Nanobody replacements against ribosomal silencing factor RsfS

Target, RsfS from a Bacteroidota bacterium: MVNEAENDSRQLVDAVVAAMEDKKGLDILFIDFSGMPNTVARYFVICHGNSNTHVNTLADGVIDGARIKTGFKPWNKEGYENAEWILLDYADVVVHIFQETARRFYNLEELWADMEVTKVESKQ

Starting binder, a nanobody: QVQLVETGGGLVQPGGSLRLSCTASGFTSTRIASTWYRQAPGKQRELVAVIIVIGGYTNYTDSVRGRFTISRDNTKNMVYLQMNSLKPEDTAVYYCNVDNSDSWGQGTQVTVSS

Modelled complex:
């Protein structure tokens, strides 16, 4: 029974990324905090959409895709009111789906530029 | 259930200062970010300032940059907005938010008038 929680978190990241790709998420990346002691999350997964409708579609796609592939549901969901930044909280994995202007404003990925960041190449 | 309480608003002359405070109760800890928004009558609620919990990164909308400062008290789950050089266009109800929650407090009125 070795590190099943770590495998589950990475499987969730992979499912989220796949769902983001399926719904044409832009500039998909994830940040691995596993090298940092005492972090409150293990992974952030980040992308943006080009409209509030696209951001909503991405969020719904992530929830459905992650549930189908891993069985996990988010513990908390926020930001649907205007869909400038939707946050899906899976505890060890936190998903951030922005409109581009909000993404630049919050700048989450630049804060962690020295961490292990994996940028997902766009398909198409 | 999260409850957000904003305080510190008031009537102030142009060029004046105010310090807003935000207390979140019924909530463990802000994990990602604390923000200030404002809403003038008949307008949409707009972002004013953000502070990211880890690392302390801050950002501001252009119209307040250099005049407003967001800060956190790391020990009390409190967020502040220091507002200097206030202008009539800063008149609004100010709201704090944590982790981009869809739950909102009553806000605190800031009125800048001579």
């Amino acid at each position: 029974m070795v590190n099943e929680a770590e495998n589950d978190s990475r499987q969730l990241v992979d499912a989220v990324v796949a769902a983001m790709e399926d719904k044409k998420g832009l500039d998909i990346l994830f940040i691995d905090f596993s090298g940092m002691p005492n972090t409150v999350a293990r992974y952030f997964v980040i992308c943006h959409g080009n409209s509030n409708t696209h951001v909503n579609t991405l969020a719904d796609g992530v929830i459905d895709g992650a549930r189908i592939k891993t069985g996990f549901k988010p513990w908390n969901k926020e930001g649907y009111e205007n869909a400038e930044w939707i946050l899906l909280d899976y505890a060890d994995v936190v998903v951030h789906i922005f409109q581009e202007t909000a993404r630049r404003f919050y700048n989450l990925e630049e804060l962690w530029a020295d961490m292990e960041v994996t940028k997902v190449e766009s398909k198409q | 259930q999260v409850q957000l309480v904003e305080t510190g608003g008031g009537l102030v002359q142009p060029g004046g200062s105010l310090r807003l405070s935000c207390t979140a109760s019924g909530f463990t800890s802000t994990r990602i970010a604390s923000t200030w928004y404002r809403q003038a009558p008949g307008k949409q609620r707009e972002l004013v300032a953000v502070i990211i919990v880890i690392g302390g990164y801050t950002n501001y909308t252009d119209s307040v940059r250099g005049r407003f400062t967001i800060s956190r008290d790391n020990t009390k789950n409190m967020v502040y907005l220091q507002m200097n050089s206030l202008k009539p266009e800063d008149t609004a109800v100010y709201y704090c938010n944590v982790d981009n929650s869809d739950s909102w407090g009553q806000g605190t009125q800031v009125t800048v008038s001579s």

The target site has a hydrophobic surface, including Trp85, Leu87, Phe105, Tyr106, Leu111 and Trp112, and an acidic stretch from Glu78 to Glu81. Numbering is sequential along each chain, without an antibody scheme. All structures and binding outcomes here are computed, and none has been measured. Replacements are always in the binder, and each variant is compared with its parent sequence, the best design so far.

1. Q: Is predicted binding diminished in the Asn100Met+Ser101Tyr variant?

A: Yes, greatly. In the parent's CDR3, Asn100 hydrogen-bonds to the backbone of target Gly79 and Trp85, while Ser101 only grazes target Glu78. Methionine lacks asparagine's polar amide, which may matter, but the variant cannot be placed reliably, so its contacts are unknown.

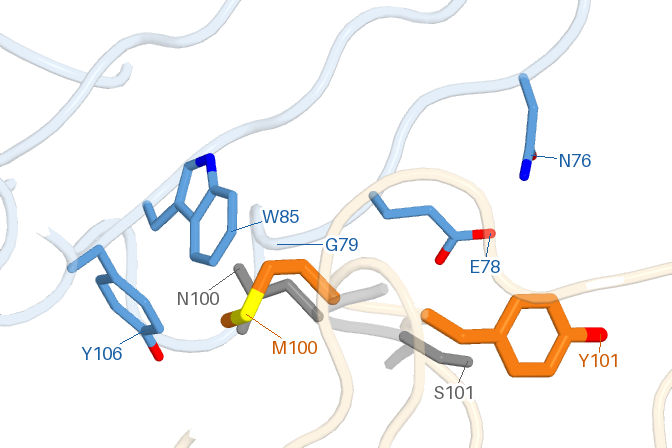
Asn100Met+Ser101Tyr, with old side chains in gray, new ones in orange, and target residues including Glu78, Gly79 and Trp85 in blue. The close-ups each come from a single predicted structure, whose polar contacts are dashed; only those that persist from model to model count as bonds in the text.

2. Q: Is Arg31Val+Ser101Asn predicted to bind more tightly than the parent sequence?

A: No; modelled binding is weaker. Arg31 in CDR1 forms a salt bridge with target Asp89 and hydrogen-bonds to the backbone of target Val40 and Ala91. Valine makes no lasting contact, a loss that probably outweighs the new hydrogen bond from Asn101 to target Glu78.

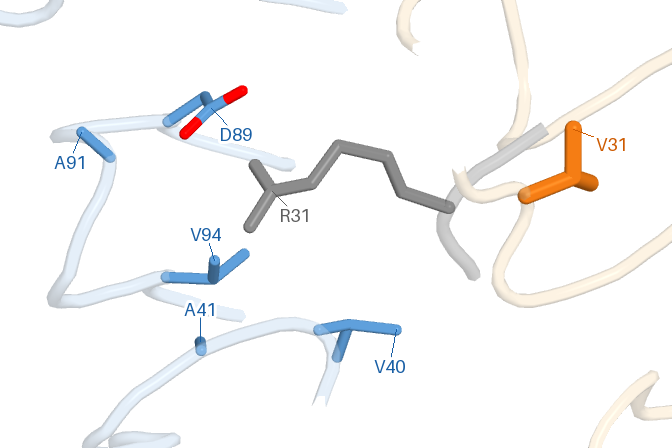
Arg31Val beside target Val40, Asp89 and Ala91.

3. Q: Choose one label for the predicted effect of Asp99Glu+Asn100Asp: beneficial, detrimental, or neutral.

A: Detrimental. In CDR3, the longer Glu99 reaches target Trp85 and Leu87. Asp100 keeps the backbone pairing with target Gly79 but loses the hydrogen bond to the target's Trp85 backbone, plausibly because a carboxylate cannot donate one.

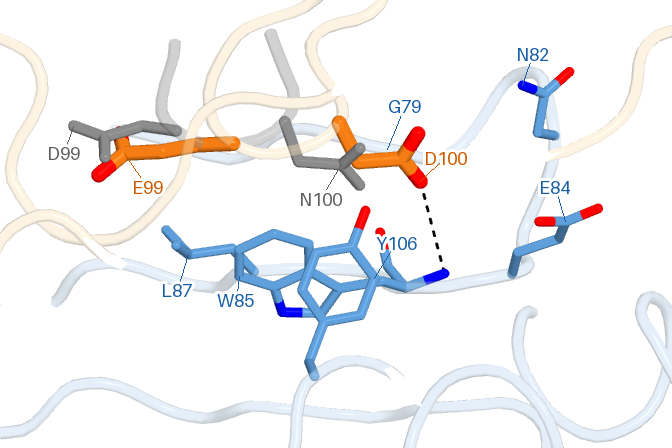
Asp99Glu+Asn100Asp near target Gly79, Trp85 and Leu87.

4. Q: If Asn59Gly+Asn100Leu were the only difference from the parent sequence, would predicted binding remain the same?

A: No, it would decrease sharply. Gly59 in CDR2 gives up asparagine's packing and hydrogen bond with target Phe105. Leu100 still lies against target Trp85, but its nonpolar side chain cannot bond to that residue's backbone. The binder also shifts position, and either loss could contribute.

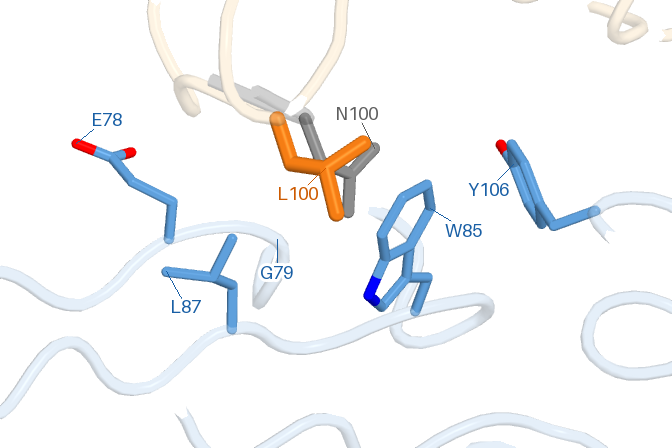
Asn100Leu with target Gly79, Trp85 and Leu87.

5. Q: Is predicted binding diminished in the Ile32Val+Ile54Pro variant?

A: Yes, diminished. The shorter Val32 in CDR1 retains target Phe44, Trp85 and His96 but no longer reaches Leu87 or Leu108. Pro54 in CDR2 keeps target Trp112 and adds Met36. Binder Tyr57 and Asp102 each lose a hydrogen bond, so the cost may be spread over several places.

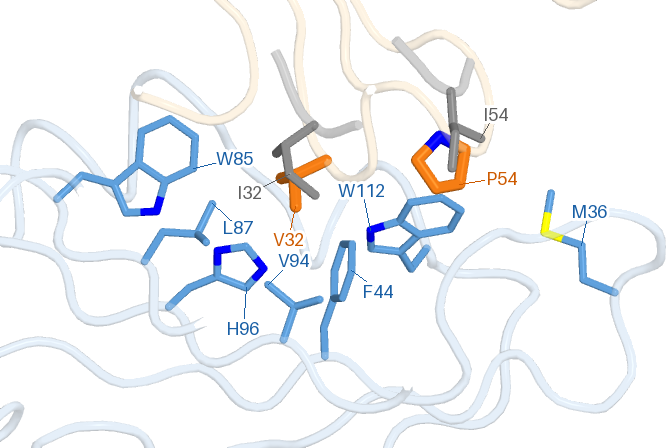
Ile32Val+Ile54Pro among target Met36, Phe44, Trp85, Leu87 and Trp112.

6. Q: Is Ile52Phe+Asn100Thr predicted to bind more tightly than the parent sequence?

A: Yes, and it becomes the new parent. The ring of Phe52 in CDR2 adds target Tyr106 to the existing contacts with Leu108 and Leu111. Thr100 preserves both of asparagine's hydrogen bonds and adds packing against target Glu78 and Gly79. Binder Thr35 and Tyr37 gain hydrogen bonds to target Tyr106, though binder Tyr57 loses one to target Phe105. Neither replacement can be credited alone.

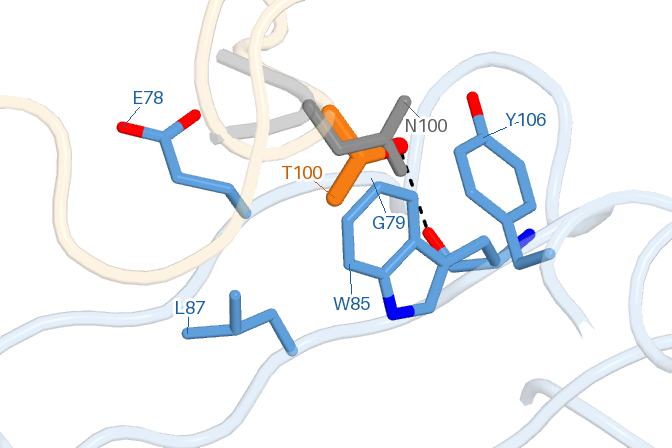
Asn100Thr beside target Glu78, Gly79 and Trp85.

7. Q: Is Asn59Ile+Thr100Met predicted to be beneficial, detrimental, or neutral?

A: Strongly detrimental. Ile59 trades a hydrogen bond to the target's Phe105 backbone for nonpolar contact with Phe105 and Tyr106. Met100 touches target Trp85 but loses both of threonine's hydrogen bonds. The binder shifts, and its bonds to target Tyr106 also disappear, suggesting that packing does not compensate for these polar links.

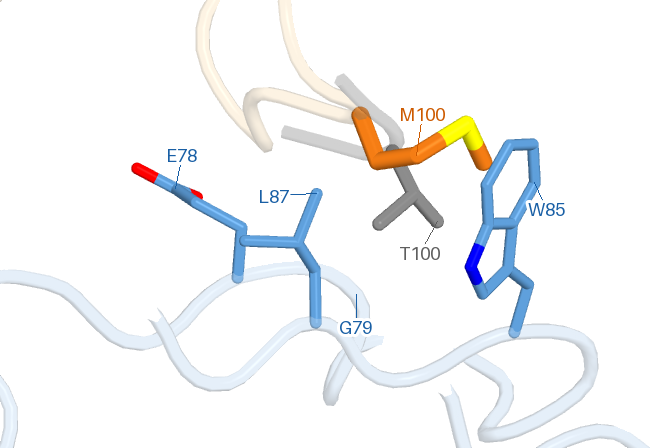
Thr100Met near target Glu78, Gly79 and Trp85.

8. Q: With Tyr57Trp+Asp102Tyr as the only difference from the parent sequence, would predicted binding remain the same?

A: No, it would fall steeply. In the parent, Tyr57 of CDR2 rests on target Leu111, and Asp102 of CDR3 hydrogen-bonds to the target backbone from Gly79 to Glu81. A bulky tyrosine may fit that loop poorly, but the variant yields no dependable structure to confirm this.

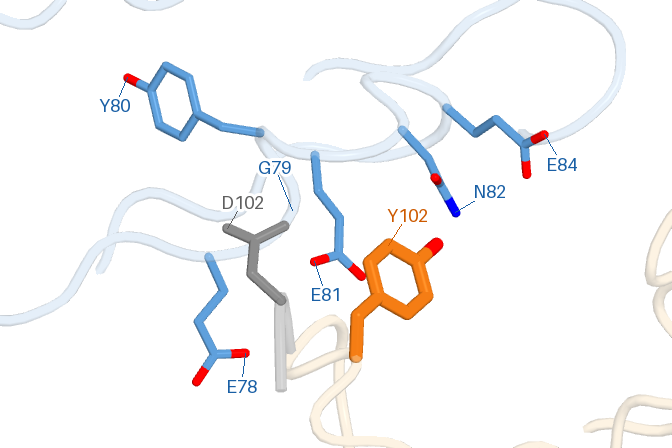
Asp102Tyr with target Gly79, Tyr80 and Glu81.

9. Q: Is predicted binding diminished in the Ile32Tyr+Phe52Ile variant?

A: No, it is essentially unchanged, and the parent sequence stays. Tyr32 keeps isoleucine's contacts and adds target Leu87, while Ile52 loses target Tyr106. Binder Ala33 now touches target Trp85 and Tyr106. These gains and losses may cancel.

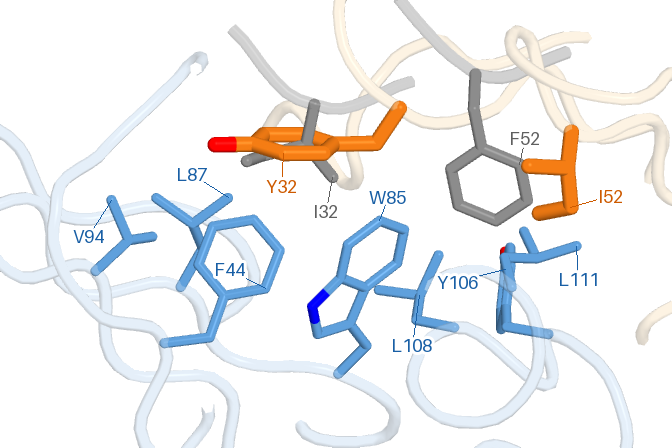
Ile32Tyr+Phe52Ile among target Phe44, Trp85, Leu87, Tyr106 and Leu111.

10. Q: Is Ile54Leu+Thr100Met expected to bind more tightly than the parent sequence?

A: No; predicted binding is much weaker. Leu54 keeps target Met36 and Trp112 while exchanging Val40 for Phe33 and Thr39. Met100 retains the backbone pairing with target Gly79 but loses the bond to the target's Trp85 backbone, a likely contributor. Binder Thr35 and Asp102 also lose hydrogen bonds.

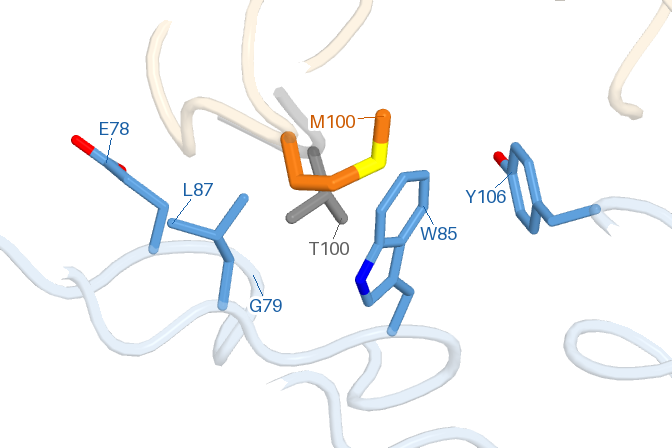
Thr100Met beside target Gly79, Trp85 and Tyr106.

11. Q: Choose one label for the predicted effect of Tyr57Leu+Ser101Ile: beneficial, detrimental, or neutral.

A: Beneficial, and both replacements are carried forward. Leu57 contacts target Trp112 as well as Leu111, and Ile101 rests against target Glu78, which serine hardly reaches. Binder Ile32 and Phe52 also extend their hydrophobic contacts. The added packing plausibly outweighs the hydrogen bonds that binder Asp102 loses.

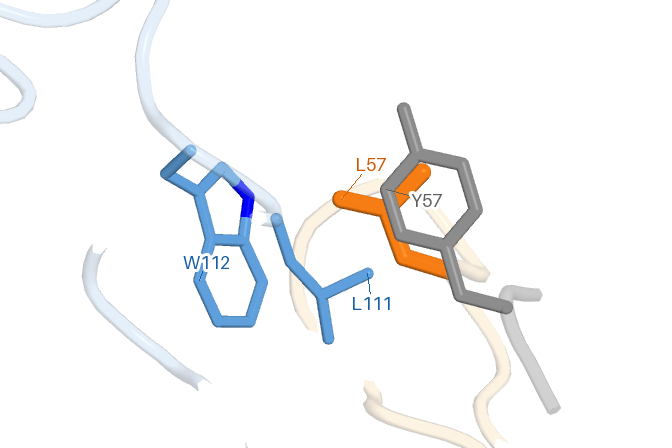
Tyr57Leu with target Leu111 and Trp112.

12. Q: If Ile32Val+Asp99Asn were the only difference from the parent sequence, would predicted binding remain the same?

A: No, it would decrease. Asn99 stays against target Leu87 and gains a hydrogen bond to target Glu78, but Val32 loses target Phe44 and Val94. As in variant 5, valine may be too short for this hydrophobic patch, although neither variant isolates it.

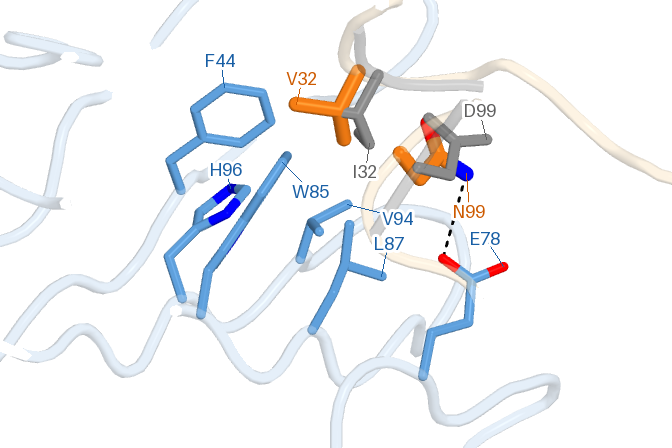
Ile32Val+Asp99Asn near target Phe44, Glu78, Leu87 and Val94.

13. Q: Is predicted binding diminished in the Phe52Ile+Asp102Gly variant?

A: Yes, severely. Ile52 loses target Tyr106 and Trp112. Gly102 removes a negative charge near target Glu78 and Glu81, but also gives up aspartate's packing and its bond to the Glu81 backbone. Since Phe52Ile is tolerated in variant 9, glycine is the likelier cause, though the surrounding sequences differ.

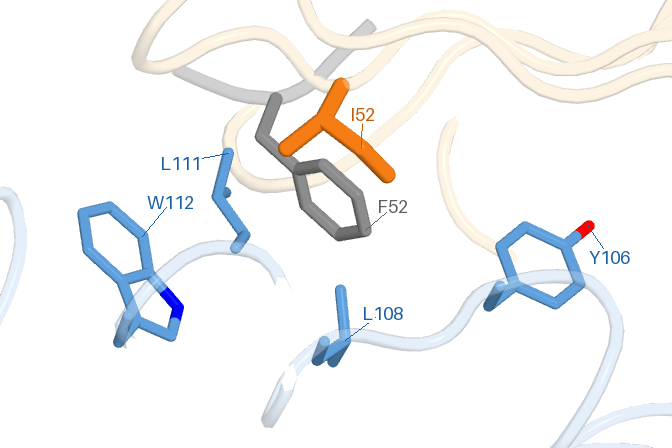
Phe52Ile among target Tyr106, Leu108, Leu111 and Trp112.

14. Q: Is Phe52Thr+Thr100Ser predicted to bind more tightly than the parent sequence?

A: No; computed binding is far weaker. The small, polar Thr52 keeps target Trp112 but loses Tyr106, Leu108 and Leu111. Ser100 loses threonine's bonds to target Gly79 and Trp85, and its backbone bonds to target Tyr106 instead. A hydroxyl at position 100 apparently does not suffice in this combination.

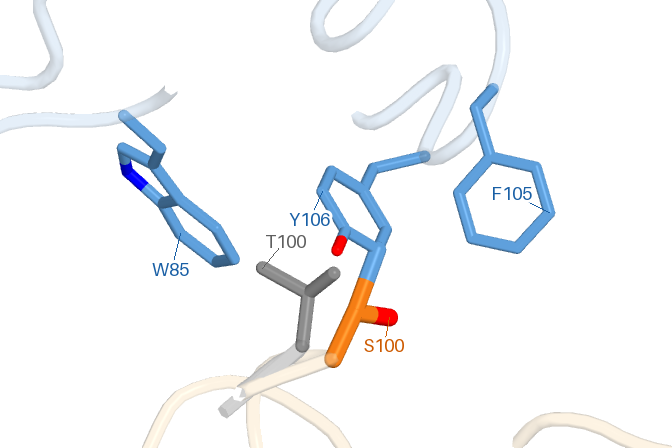
Thr100Ser near target Trp85, Phe105 and Tyr106, with the old binder overlaid on the new pose.

15. Q: Is Val53Met+Thr100Arg predicted to be beneficial, detrimental, or neutral?

A: Highly detrimental. Met53 in CDR2 loses valine's contact with target Val40. Arg100 gains a salt bridge to target Glu81 and a hydrogen bond to target Asn82, but forfeits the bond to the target's Trp85 backbone. Binder Ile32 also leaves target Trp85 and His96. The charge pairing seems unable to repay these losses.

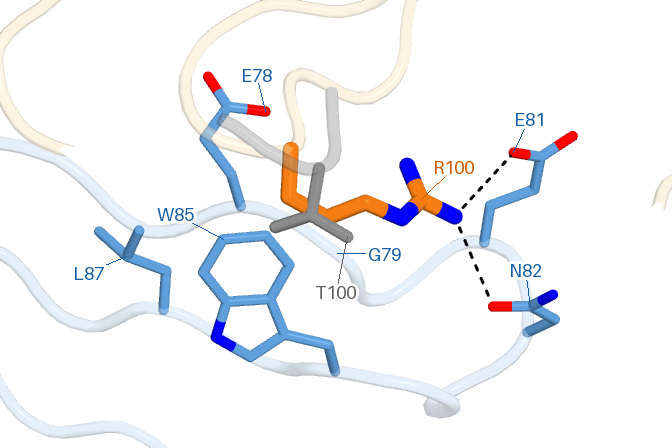
Thr100Arg with target Gly79, Glu81, Asn82 and Trp85.

16. Q: With Ile54Arg+Leu57Tyr as the only difference from the parent sequence, would predicted binding remain the same?

A: No, it would increase, and this variant becomes the parent. Arg54 gives up several of isoleucine's hydrophobic contacts but lies along target Leu111 and Trp112, bonds to the Leu111 backbone and forms a salt bridge with target Asp114. The restored Tyr57 keeps target Leu111 but loses Trp112, and binder Asp102 regains hydrogen bonds. The polar links plausibly explain the gain, though the two replacements are not tested separately.

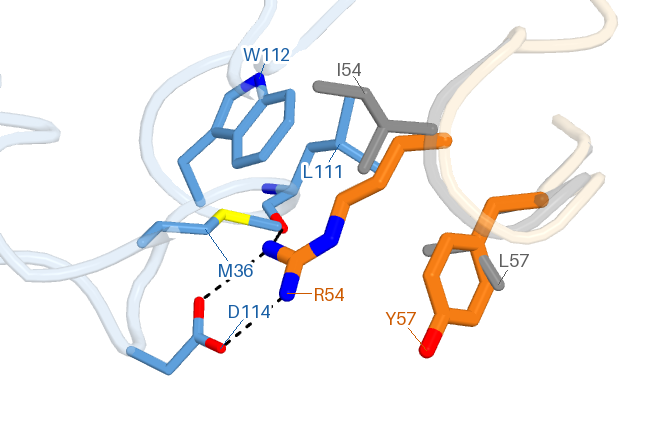
Ile54Arg+Leu57Tyr near target Leu111, Trp112 and Asp114, with the old binder overlaid on the new pose.

17. Q: Is predicted binding diminished in the Phe52Thr+Ile101Gly variant?

A: Yes, by a wide margin. The replacements remove the binder ring that covers target Tyr106, Leu108 and Leu111, and the side chain that meets target Glu78. Lost packing is a reasonable guess, but the modelled complex is too uncertain to show new contacts.

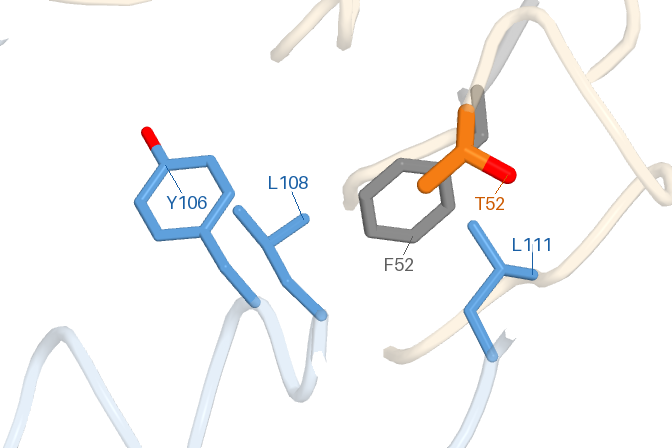
Phe52Thr beside target Tyr106, Leu108 and Leu111.

The best design overall is variant 16, which carries Ile52Phe+Ile54Arg+Asn100Thr+Ser101Ile relative to the start. It is predicted to bind far better than the starting binder, with a confidently modelled interface.

Its sequence: QVQLVETGGGLVQPGGSLRLSCTASGFTSTRIASTWYRQAPGKQRELVAVIFVRGGYTNYTDSVRGRFTISRDNTKNMVYLQMNSLKPEDTAVYYCNVDTIDSWGQGTQVTVSS

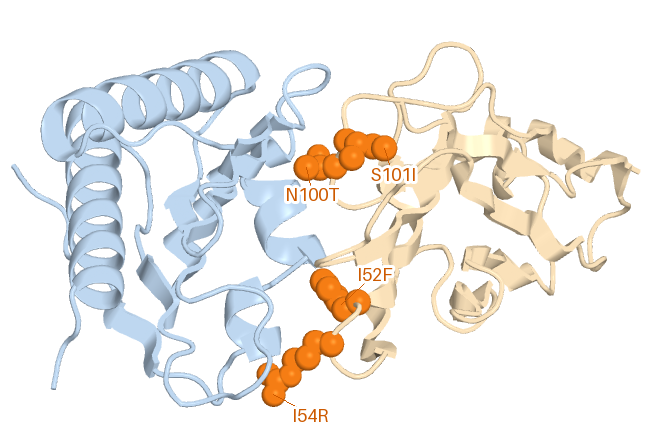
The whole final complex, with the target pale blue, the binder pale orange and the side chains that differ from the start as orange spheres.

Along the target's acidic stretch, the predictions favor a CDR3 that hydrogen-bonds to the backbone. Binder position 100 suits threonine or asparagine, the only residues tried that bond to both target Gly79 and Trp85. Asp102 appears worth keeping despite the nearby negative charges, and Ile101 adds packing beside it.

On the hydrophobic surface, they favor phenylalanine at binder position 52, isoleucine or possibly tyrosine at 32, and tyrosine or leucine at 57. Polar links complete the interface: binder Arg31 and Arg54 pair with target Asp89 and Asp114, binder Thr35 and Tyr37 bond to target Tyr106, and binder Asn59 bonds to the target's Phe105 backbone.

Because every variant pairs two replacements, single-position advice remains an inference. With that caution, the predictions argue against methionine, leucine, aspartate, serine or arginine at binder position 100, valine at 31 or 32, threonine at 52, and giving up Asn59 or Asp102.